An antibody Fv against a toluene 1,2-dioxygenase ferredoxin subunit

Target, the ferredoxin subunit of a toluene 1,2-dioxygenase system from Thermaceae: MWVPVARLEQFENGRLVVRVEGEKTPVLLLYTGEEVFAIADVCTHDKNPLSDGPLDLTPGAETIQCTRHGARFNLRTGKATLPAPRPVKVYPARLEDGQVWLEV

Starting Fv, heavy chain (HC) and light chain (LC): VH: EVQLVESGGGLVQPGGSLRLSCAASGFTLGKYIIHWVRQAPGQGLEWVAYILDEWDTISYADSVKGRFTISADTSKNTAYLQMNSLRAEDTAVYYCAREGEDEDPYIGYHVFDYWGQGTLVTVSS VL: DIQMTQSPSSLSASVGDRVTITCRASQSIDDDLAWYQQKPGKAPKLLIYSVDNLASGVPSRFSGSRSGTDFTLTISSLQPEDFATYYCQQKNGDSGTYTFGQGTKVEIK

The predicted pose of the binder on its target:
């Protein structure tokens, strides 16, 4: 089920955190100028928000890093590096006419 | 009922090898972090390694890196600890344990809620 | 890695006594500290998780608390079945490894 969650005008420095009804954690939206990525805004190691984390936007291998202990999360698959043992939830996202939609 | 049963302990000479098994029942092993924790005679607990097989996540204590390999076979609902180049200081009871989960499957408790009975490994000439 | 220094290493107490056991972390950690009880010849049993939450079936005489890097397990009124060794445990944040304290043996007079 696709739901509208944000408009591009709301992003600050390519980032926006939103609350989505029915989801336990906030969702971090990341806009690169070409794509929107959407992940649960929670490090699976220690619950630290990911929203301030450093980005590596190497095409096809994009990641965000938790600032607390350095776990990295793949923005396309959610796959984590140590110390995080589990992936973060990734949401399918699309951008249409300045509107961001998530599949929930 | 959640259960973990270790097996494969025994007497082995220094430099030898041994494979421990941790058979799980009452839950799907690959969806949980499974730990090995050891306790030398008269000593405290020492964490050894973990595996989360669903996501291929593995971590080792420095004391066993390069010598021990943790793995899992989800078709048998069993985790393994392959121990090579064994030393006298590896002598211990080896427990397997499951890491607990709260209501959120993405955030665990980082604690060991179920433990097996242990299997004794003795490394001696 | 974070070191956990547990004290005392052993103690003797009477039934009904209040007993306290401390773990000190070598540096700041989150609320990921747990306490385990181990009786001779048995596997450890989880008592407390996340500093102060009792595991299912654990009597209310057990409690946990934190002050900075010092974590405390308290038994408010010691019972004969509380004769055991107690361990604290935490997750090393930087390496994805786990550390136990060296243990505290509680002996009943």

The site is formed by target loops around H45, K47, H69 and L82 to K89. Binder residues are tagged HC or LC, target residues are untagged, and numbering runs sequentially along each chain. All structures and binding outcomes here are computed predictions, not measurements.

The first variant is HC Y106W/I107L with LC K91W. In CDR-H3, HC Y106 grazes T44, R86, P87 and K89, while HC I107 rests against V42 and K47. LC K91, in CDR-L3, lies against H45. The read on this set is a probable gain in affinity, and it is carried forward. LC W91 makes a backbone hydrogen bond to H45, HC W106 just reaches K47, and HC L107 has no stable contact. HC E99 gains a salt bridge to R86, and LC N92 and LC D94 engage H69. Removing a positive charge near this basic site may help, but no replacement can be credited alone.

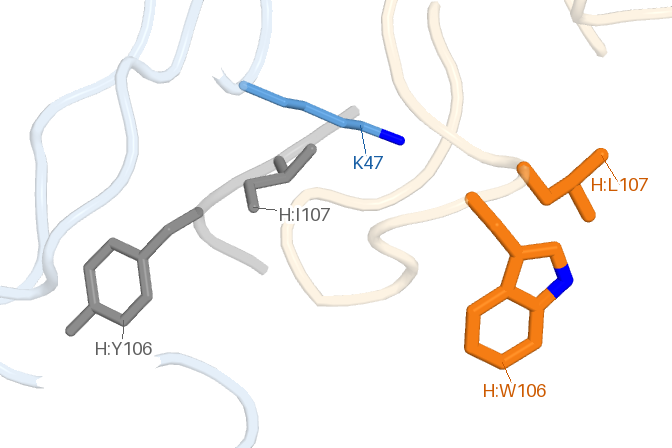
HC Y106W/I107L near K47, with old side chains in gray, new ones in orange and target residues in blue. These views use one predicted model apiece and draw its polar contacts as dashes; the text counts only contacts that most of the models share.

Next is HC T57N/E103D/D104N. HC T57, in CDR-H2, sits against P85 and hydrogen-bonds to its backbone. HC E103 makes a backbone hydrogen bond to K24, and HC D104 has no lasting contact. This variant is predicted to bind far less strongly than the best design so far and is dropped. The complex cannot be modelled reliably, so the cause stays open.

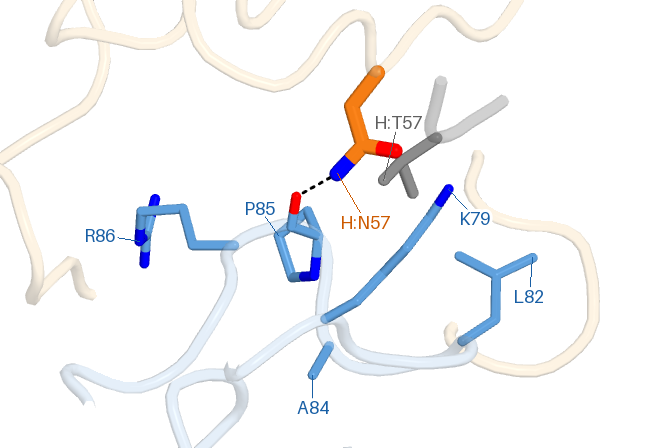
HC T57N beside K79, L82, P85 and R86.

HC W55I/E99W with LC N92S changes three contacting residues. HC W55 lies along K79 and P87 with a backbone hydrogen bond to K79, HC E99 pairs with R86, and LC N92 hydrogen-bonds to H69. The set is predicted to reduce affinity sharply and is not kept. No dependable pose emerges. Tryptophan cannot replace the carboxylate that meets R86, and isoleucine offers P87 less surface, so either could contribute.

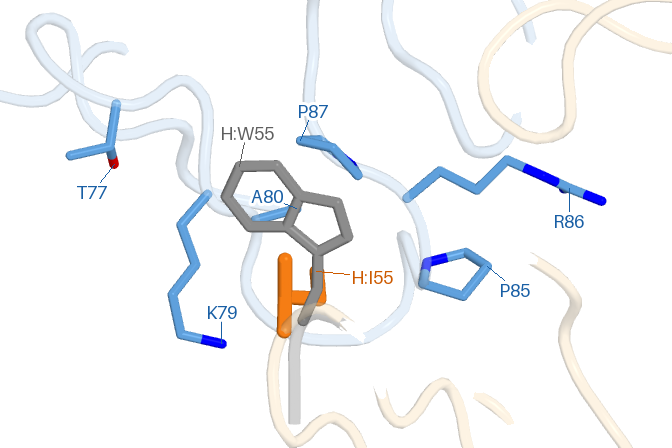
HC W55I, laid onto the earlier pose, near K79, R86 and P87.

HC W55Q/E99D with LC G96Y revisits the residues facing P87 and R86, and adds a glycine that skims L82 and P83. Predicted binding goes down steeply, and the variant is set aside. Its placement is uncertain. Aspartate keeps the charge but may be too short to reach R86, and the ring at HC 55 is again missing, though the bulky LC Y96 could also be responsible.

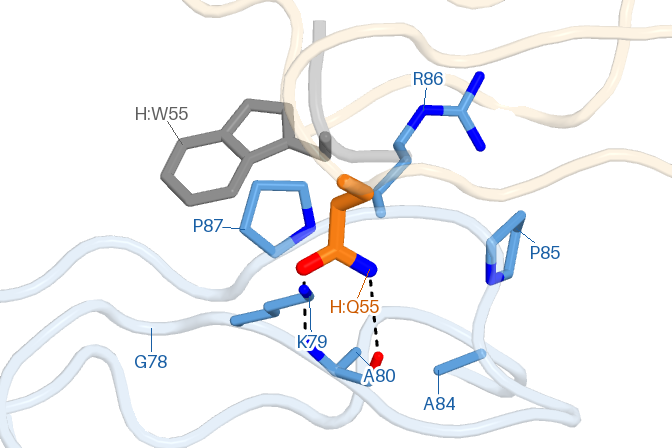
HC W55Q near K79, P85, R86 and P87.

In HC I33L/Y50K with LC G93D/S95K, both HC positions border P85, and HC I33 also meets R86. LC G93 makes a backbone hydrogen bond to H45, and LC S95 brushes L82 and P83. The likely result is a large loss in affinity, so none is kept. There is no trustworthy structure, but three new charges are plausibly a poor match for the nonpolar stretch from L82 to P85.

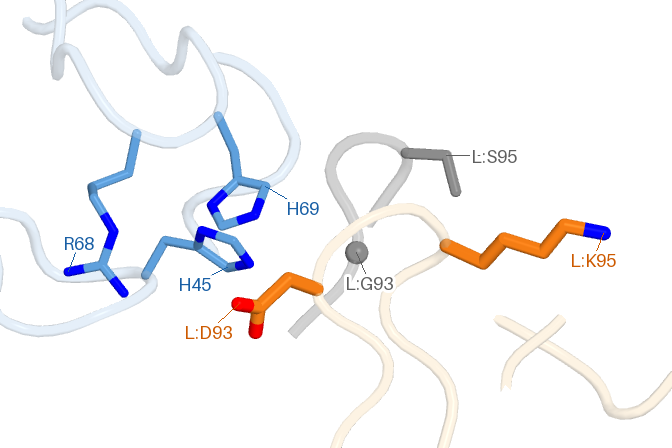
LC G93D/S95K near H45, R68 and H69.

HC Y32Q/I33M/H110L with LC S95T follows. HC Y32 has no regular contact, HC I33 leans on P85 and R86, HC H110 touches H45 and hydrogen-bonds to its backbone, and LC S95 is at the edge of L82 and P83. The variant is predicted to bind more strongly and becomes the best design so far. HC M33 keeps both contacts and HC L110 turns to P85, while HC Q32 and LC T95 touch little or nothing. HC E99 and HC P105 gain backbone hydrogen bonds to R86, although HC Y50 and HC T57 let go of P85. Aliphatic side chains around the proline may suit it, but the four effects cannot be separated.

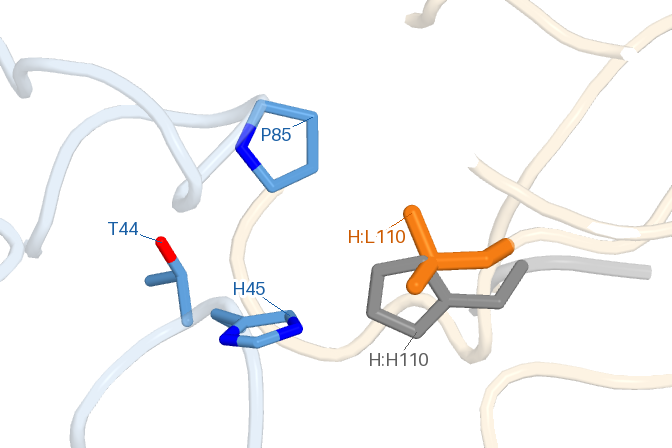
HC H110L with T44, H45 and P85.

HC G100M/G108D/Y109K with LC G93S replaces three glycines and a tyrosine. HC G100 is just within reach of R86, HC G108 makes a backbone hydrogen bond to K47, HC Y109 lies against that lysine, and LC G93 now skims L82 and P83. Affinity is predicted to fall greatly, and the set is discarded. No clear binding mode is found. A lysine facing K47 may be repelled, and losing glycines may strain the loops.

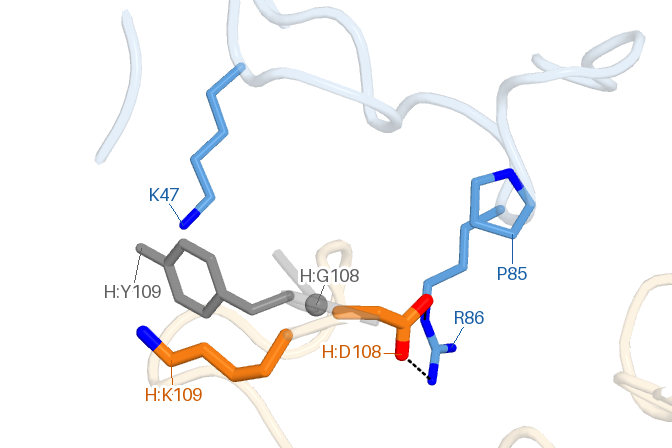
HC G108D/Y109K near K47, P85 and R86.

Next comes HC G100F/W106Q/L107F with LC D94Y. HC W106 now covers P87, V88 and K89, and HC L107 meets K24. HC G100 and LC D94 only graze R86 and L82, respectively. Modelled binding drops a long way, and nothing is carried forward. The pose is unresolved. Glutamine probably cannot match the broad face of tryptophan, and three new rings elsewhere may crowd the interface.

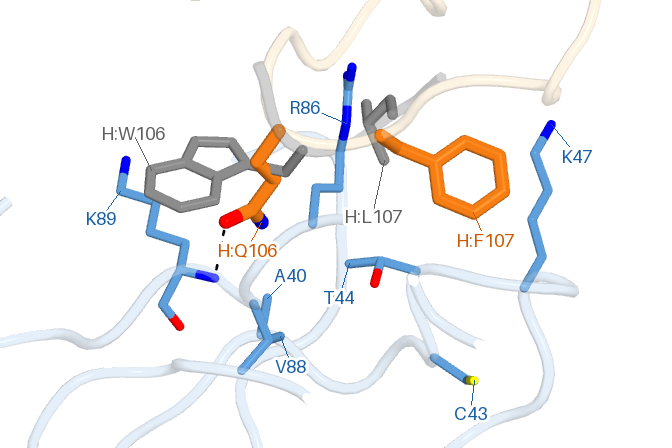
HC W106Q/L107F near T44, K47, R86, V88 and K89.

LC G93E is a single replacement of the glycine that brushes L82 and P83. The read here is a probable large loss in affinity, so the glycine stays. LC E93 presses against P83 and HC L107 picks up T25, so the new contacts do not explain the loss. A carboxylate beside proline may shed water without gaining a partner, or the loop may need glycine's flexibility. The latter would also fit the aspartate and serine variants.

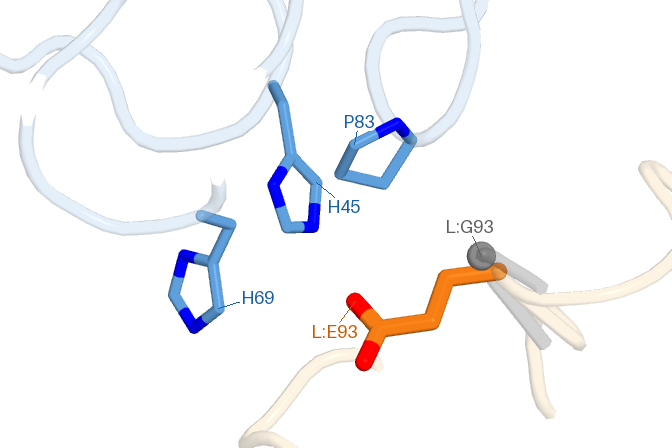
LC G93E with H45, H69 and P83.

In HC D104S/L110M with LC D30K, the outgoing HC D104 forms a salt bridge with K24, HC L110 rests on P85, and LC D30, in CDR-L1, touches and hydrogen-bonds to H69. The variant is predicted to bind less strongly than the best design so far and is dropped. HC M110 still meets P85, but HC S104 hardly reaches K24, and LC K30 touches H69 without the hydrogen bond. Losing two acids and adding a lysine may be unfavorable at a basic site.

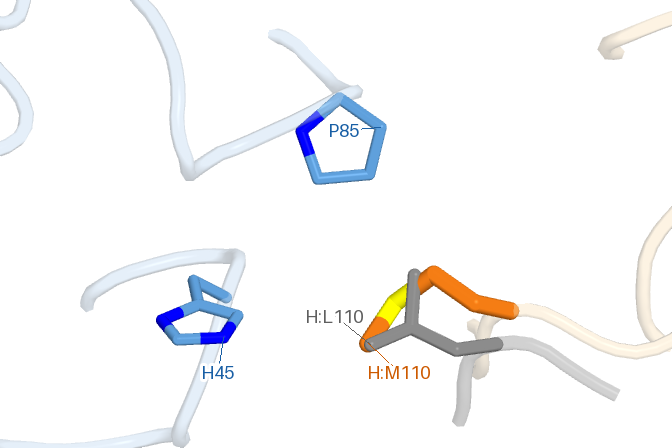
HC L110M beside H45 and P85.

HC M33I/G100Y/W106Y alters the methionine against P85 and R86, the glycine near R86 and the tryptophan over P87 to K89. The set is predicted to roughly preserve affinity and is not adopted. All three new residues keep their predecessors' contacts. HC L107 shifts from K24 to V42 and K47, and HC E99 loses its backbone hydrogen bond to R86. Evidently HC 100 can hold a large side chain, at least in this combination.

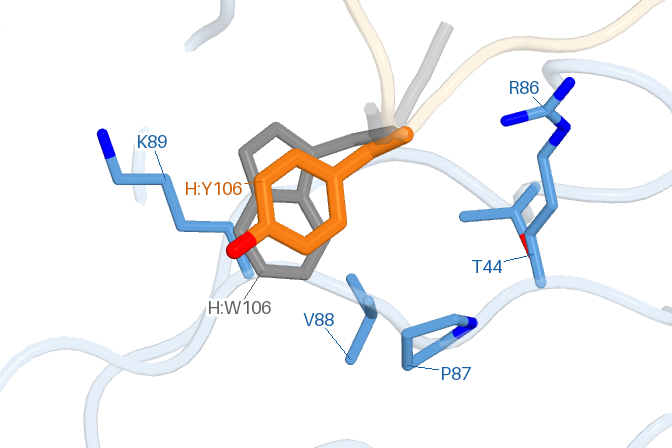
HC W106Y, from the triple replacement, near R86, P87, V88 and K89.

HC W106Y is then tested alone, at the same position over P87, V88 and K89. Predicted binding stays put, and tryptophan is retained. Tyrosine covers the same three residues, and only the contact between HC L107 and K24 disappears. Either flat aromatic ring seems to serve.

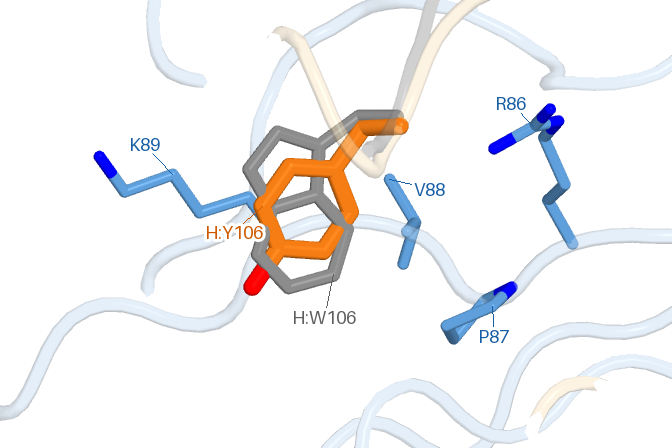
HC W106Y alone, with R86, P87, V88 and K89.

HC T57N also returns on its own, at a point where the threonine merely grazes K79. It probably brings a gain in affinity, and it is kept. HC N57 hydrogen-bonds to the backbone of P85, restoring a link this position had earlier. HC W55 gains contact with R86, and HC K31 makes a backbone hydrogen bond to it, while HC M33 loses touch with it. The amide's extra reach likely suits the present pose. The earlier loss with this replacement may therefore reflect its companions or the different background.

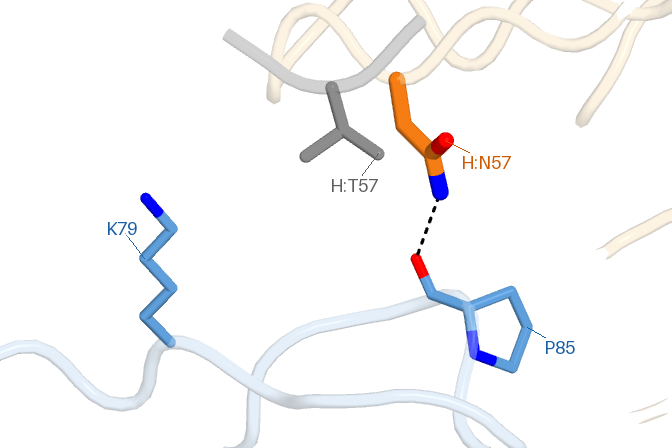
HC T57N with K79 and P85.

In HC L52I/D104N with LC A55E, HC L52 lies against R86, HC D104 now only brushes T25, and LC A55, in CDR-L2, makes no consistent contact. The variant is predicted to bind more strongly and takes over as the best design so far. The new residues touch little: HC I52 skims P85 and R86, HC N104 skims K24 and T25, and LC E55 stays clear. However, HC E101 gains a salt bridge to K47 as HC E103 releases K24. The benefit may be indirect, through a repositioned CDR-H3.

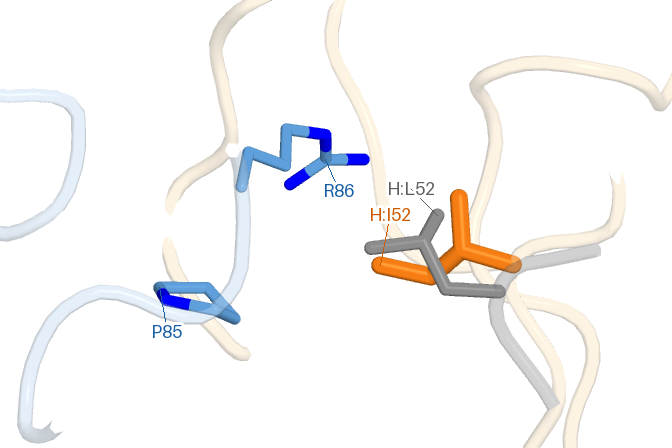
HC L52I near P85 and R86.

HC L107H changes only the leucine now nestled against V42, T44 and K47. It is predicted to reduce affinity greatly and is not kept. No reliable pose remains. The valine, the threonine methyl and the lysine's carbon chain form a largely nonpolar patch, which probably suits an aliphatic side chain better than a polar ring.

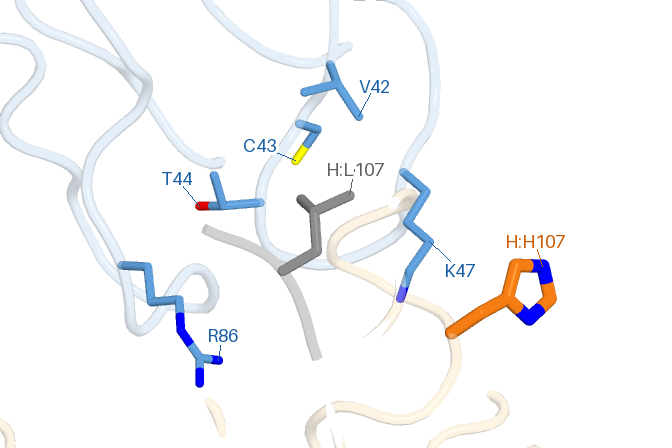
HC L107H, laid onto the earlier pose, near V42, T44 and K47.

HC W106S with LC D30V/D31S replaces the ring over P87 to K89, an aspartate against H69 and another at the fringe of R68. Expected binding goes down sharply, and the set is discarded. The model cannot place the binder with confidence. Serine likely leaves the P87 patch uncovered, as glutamine would, though removing two acids near R68 and H69 may matter too.

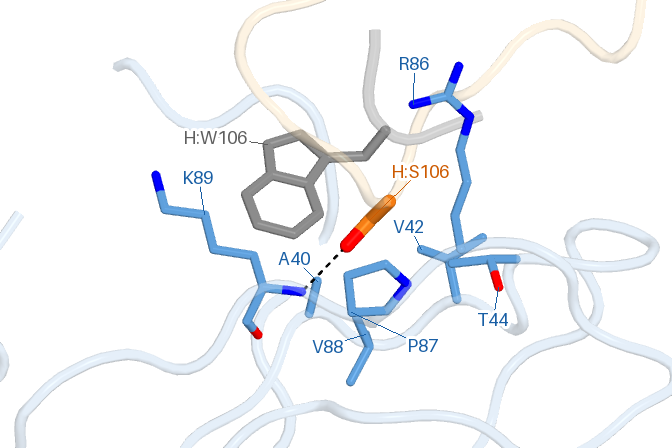
HC W106S near R86, P87, V88 and K89.

In HC K31Q/P105Y/Y109R, HC K31 makes a backbone hydrogen bond to R86, HC P105 lightly touches that arginine, and HC Y109 flanks K47. A large loss in affinity is probable, and the variant is dropped. HC Q31 only grazes R86, and the other two new residues lose steady contact. Also gone are the HC E101 salt bridge, the HC E99 backbone hydrogen bond and the contact of HC W106 with P87. Losing proline may reshape CDR-H3, and arginine, like lysine before it, may be repelled by K47.

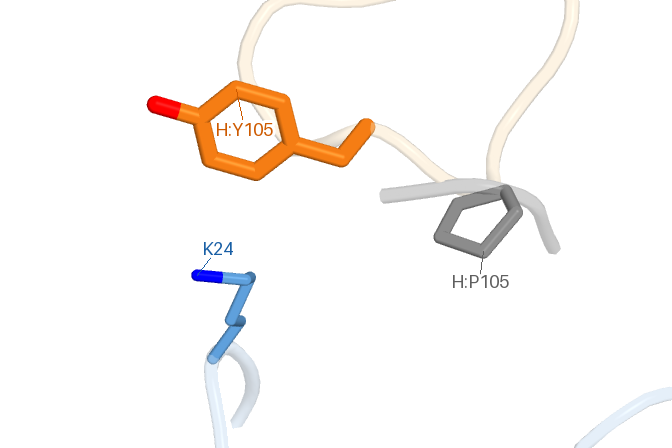
HC P105Y near K24, with the old binder laid onto the new pose.

HC G100L/W106Y/L110H changes the glycine near R86, the ring over P87 to K89 and the leucine on P85. The variant is predicted to bind much less strongly than the best design so far and is set aside. HC Y106 and HC H110 keep those contacts and HC L100 makes none, but HC E99 loses its backbone hydrogen bond to R86 and HC E101 its salt bridge to K47. Since HC W106Y alone was neutral earlier, suspicion falls on the other two, perhaps through a shift in the loop.

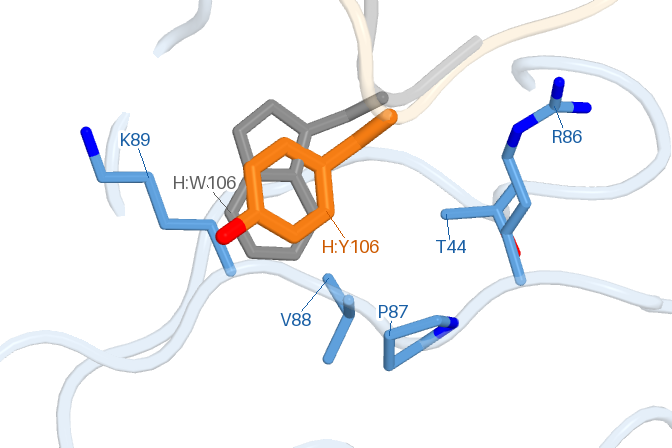
HC W106Y, made alongside HC G100L/L110H, near T44, R86, P87, V88 and K89.

The overall best design carries HC Y32Q/I33M/L52I/T57N/D104N/Y106W/I107L/H110L and LC A55E/K91W/S95T. It has a confidently modelled interface and is predicted to bind far better than the start.

Its sequence: VH: EVQLVESGGGLVQPGGSLRLSCAASGFTLGKQMIHWVRQAPGQGLEWVAYIIDEWDNISYADSVKGRFTISADTSKNTAYLQMNSLRAEDTAVYYCAREGEDENPWLGYLVFDYWGQGTLVTVSS VL: DIQMTQSPSSLSASVGDRVTITCRASQSIDDDLAWYQQKPGKAPKLLIYSVDNLESGVPSRFSGSRSGTDFTLTISSLQPEDFATYYCQQWNGDTGTYTFGQGTKVEIK

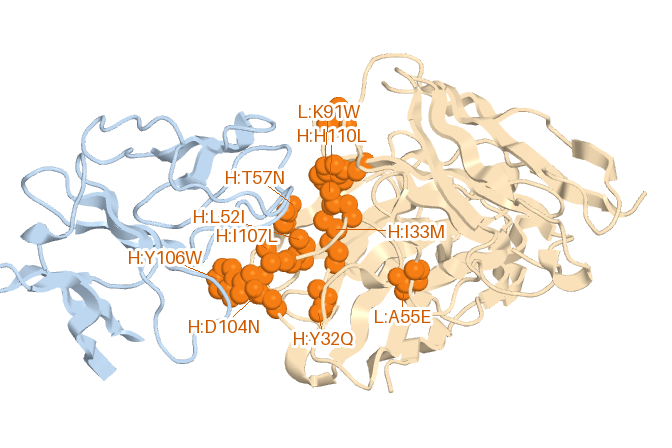
The whole final complex, with the target in pale blue, the binder in pale orange and side chains that differ from the start as orange spheres.

The predictions favor nonpolar cover for the target's prolines and acidic partners for its basic residues. HC M33, HC L110 and LC W91 surround P85, with LC W91 also reaching L82 and P83, and HC W55 lies against R86 and P87. HC E99 pairs with R86, HC E101 pairs with K47, and HC G108 and HC Y109 also hold K47, while LC D30 and LC D32 meet H69 and H45. Single replacements give the clearest guidance: asparagine at HC 57 to reach the P85 backbone, leucine over histidine at HC 107, tryptophan or tyrosine at HC 106, and glycine over glutamate at LC 93. Evidence from combined replacements argues more tentatively against small or polar residues at HC 55 and HC 106, positive charge at HC 109 or LC 30, and any change to HC E99.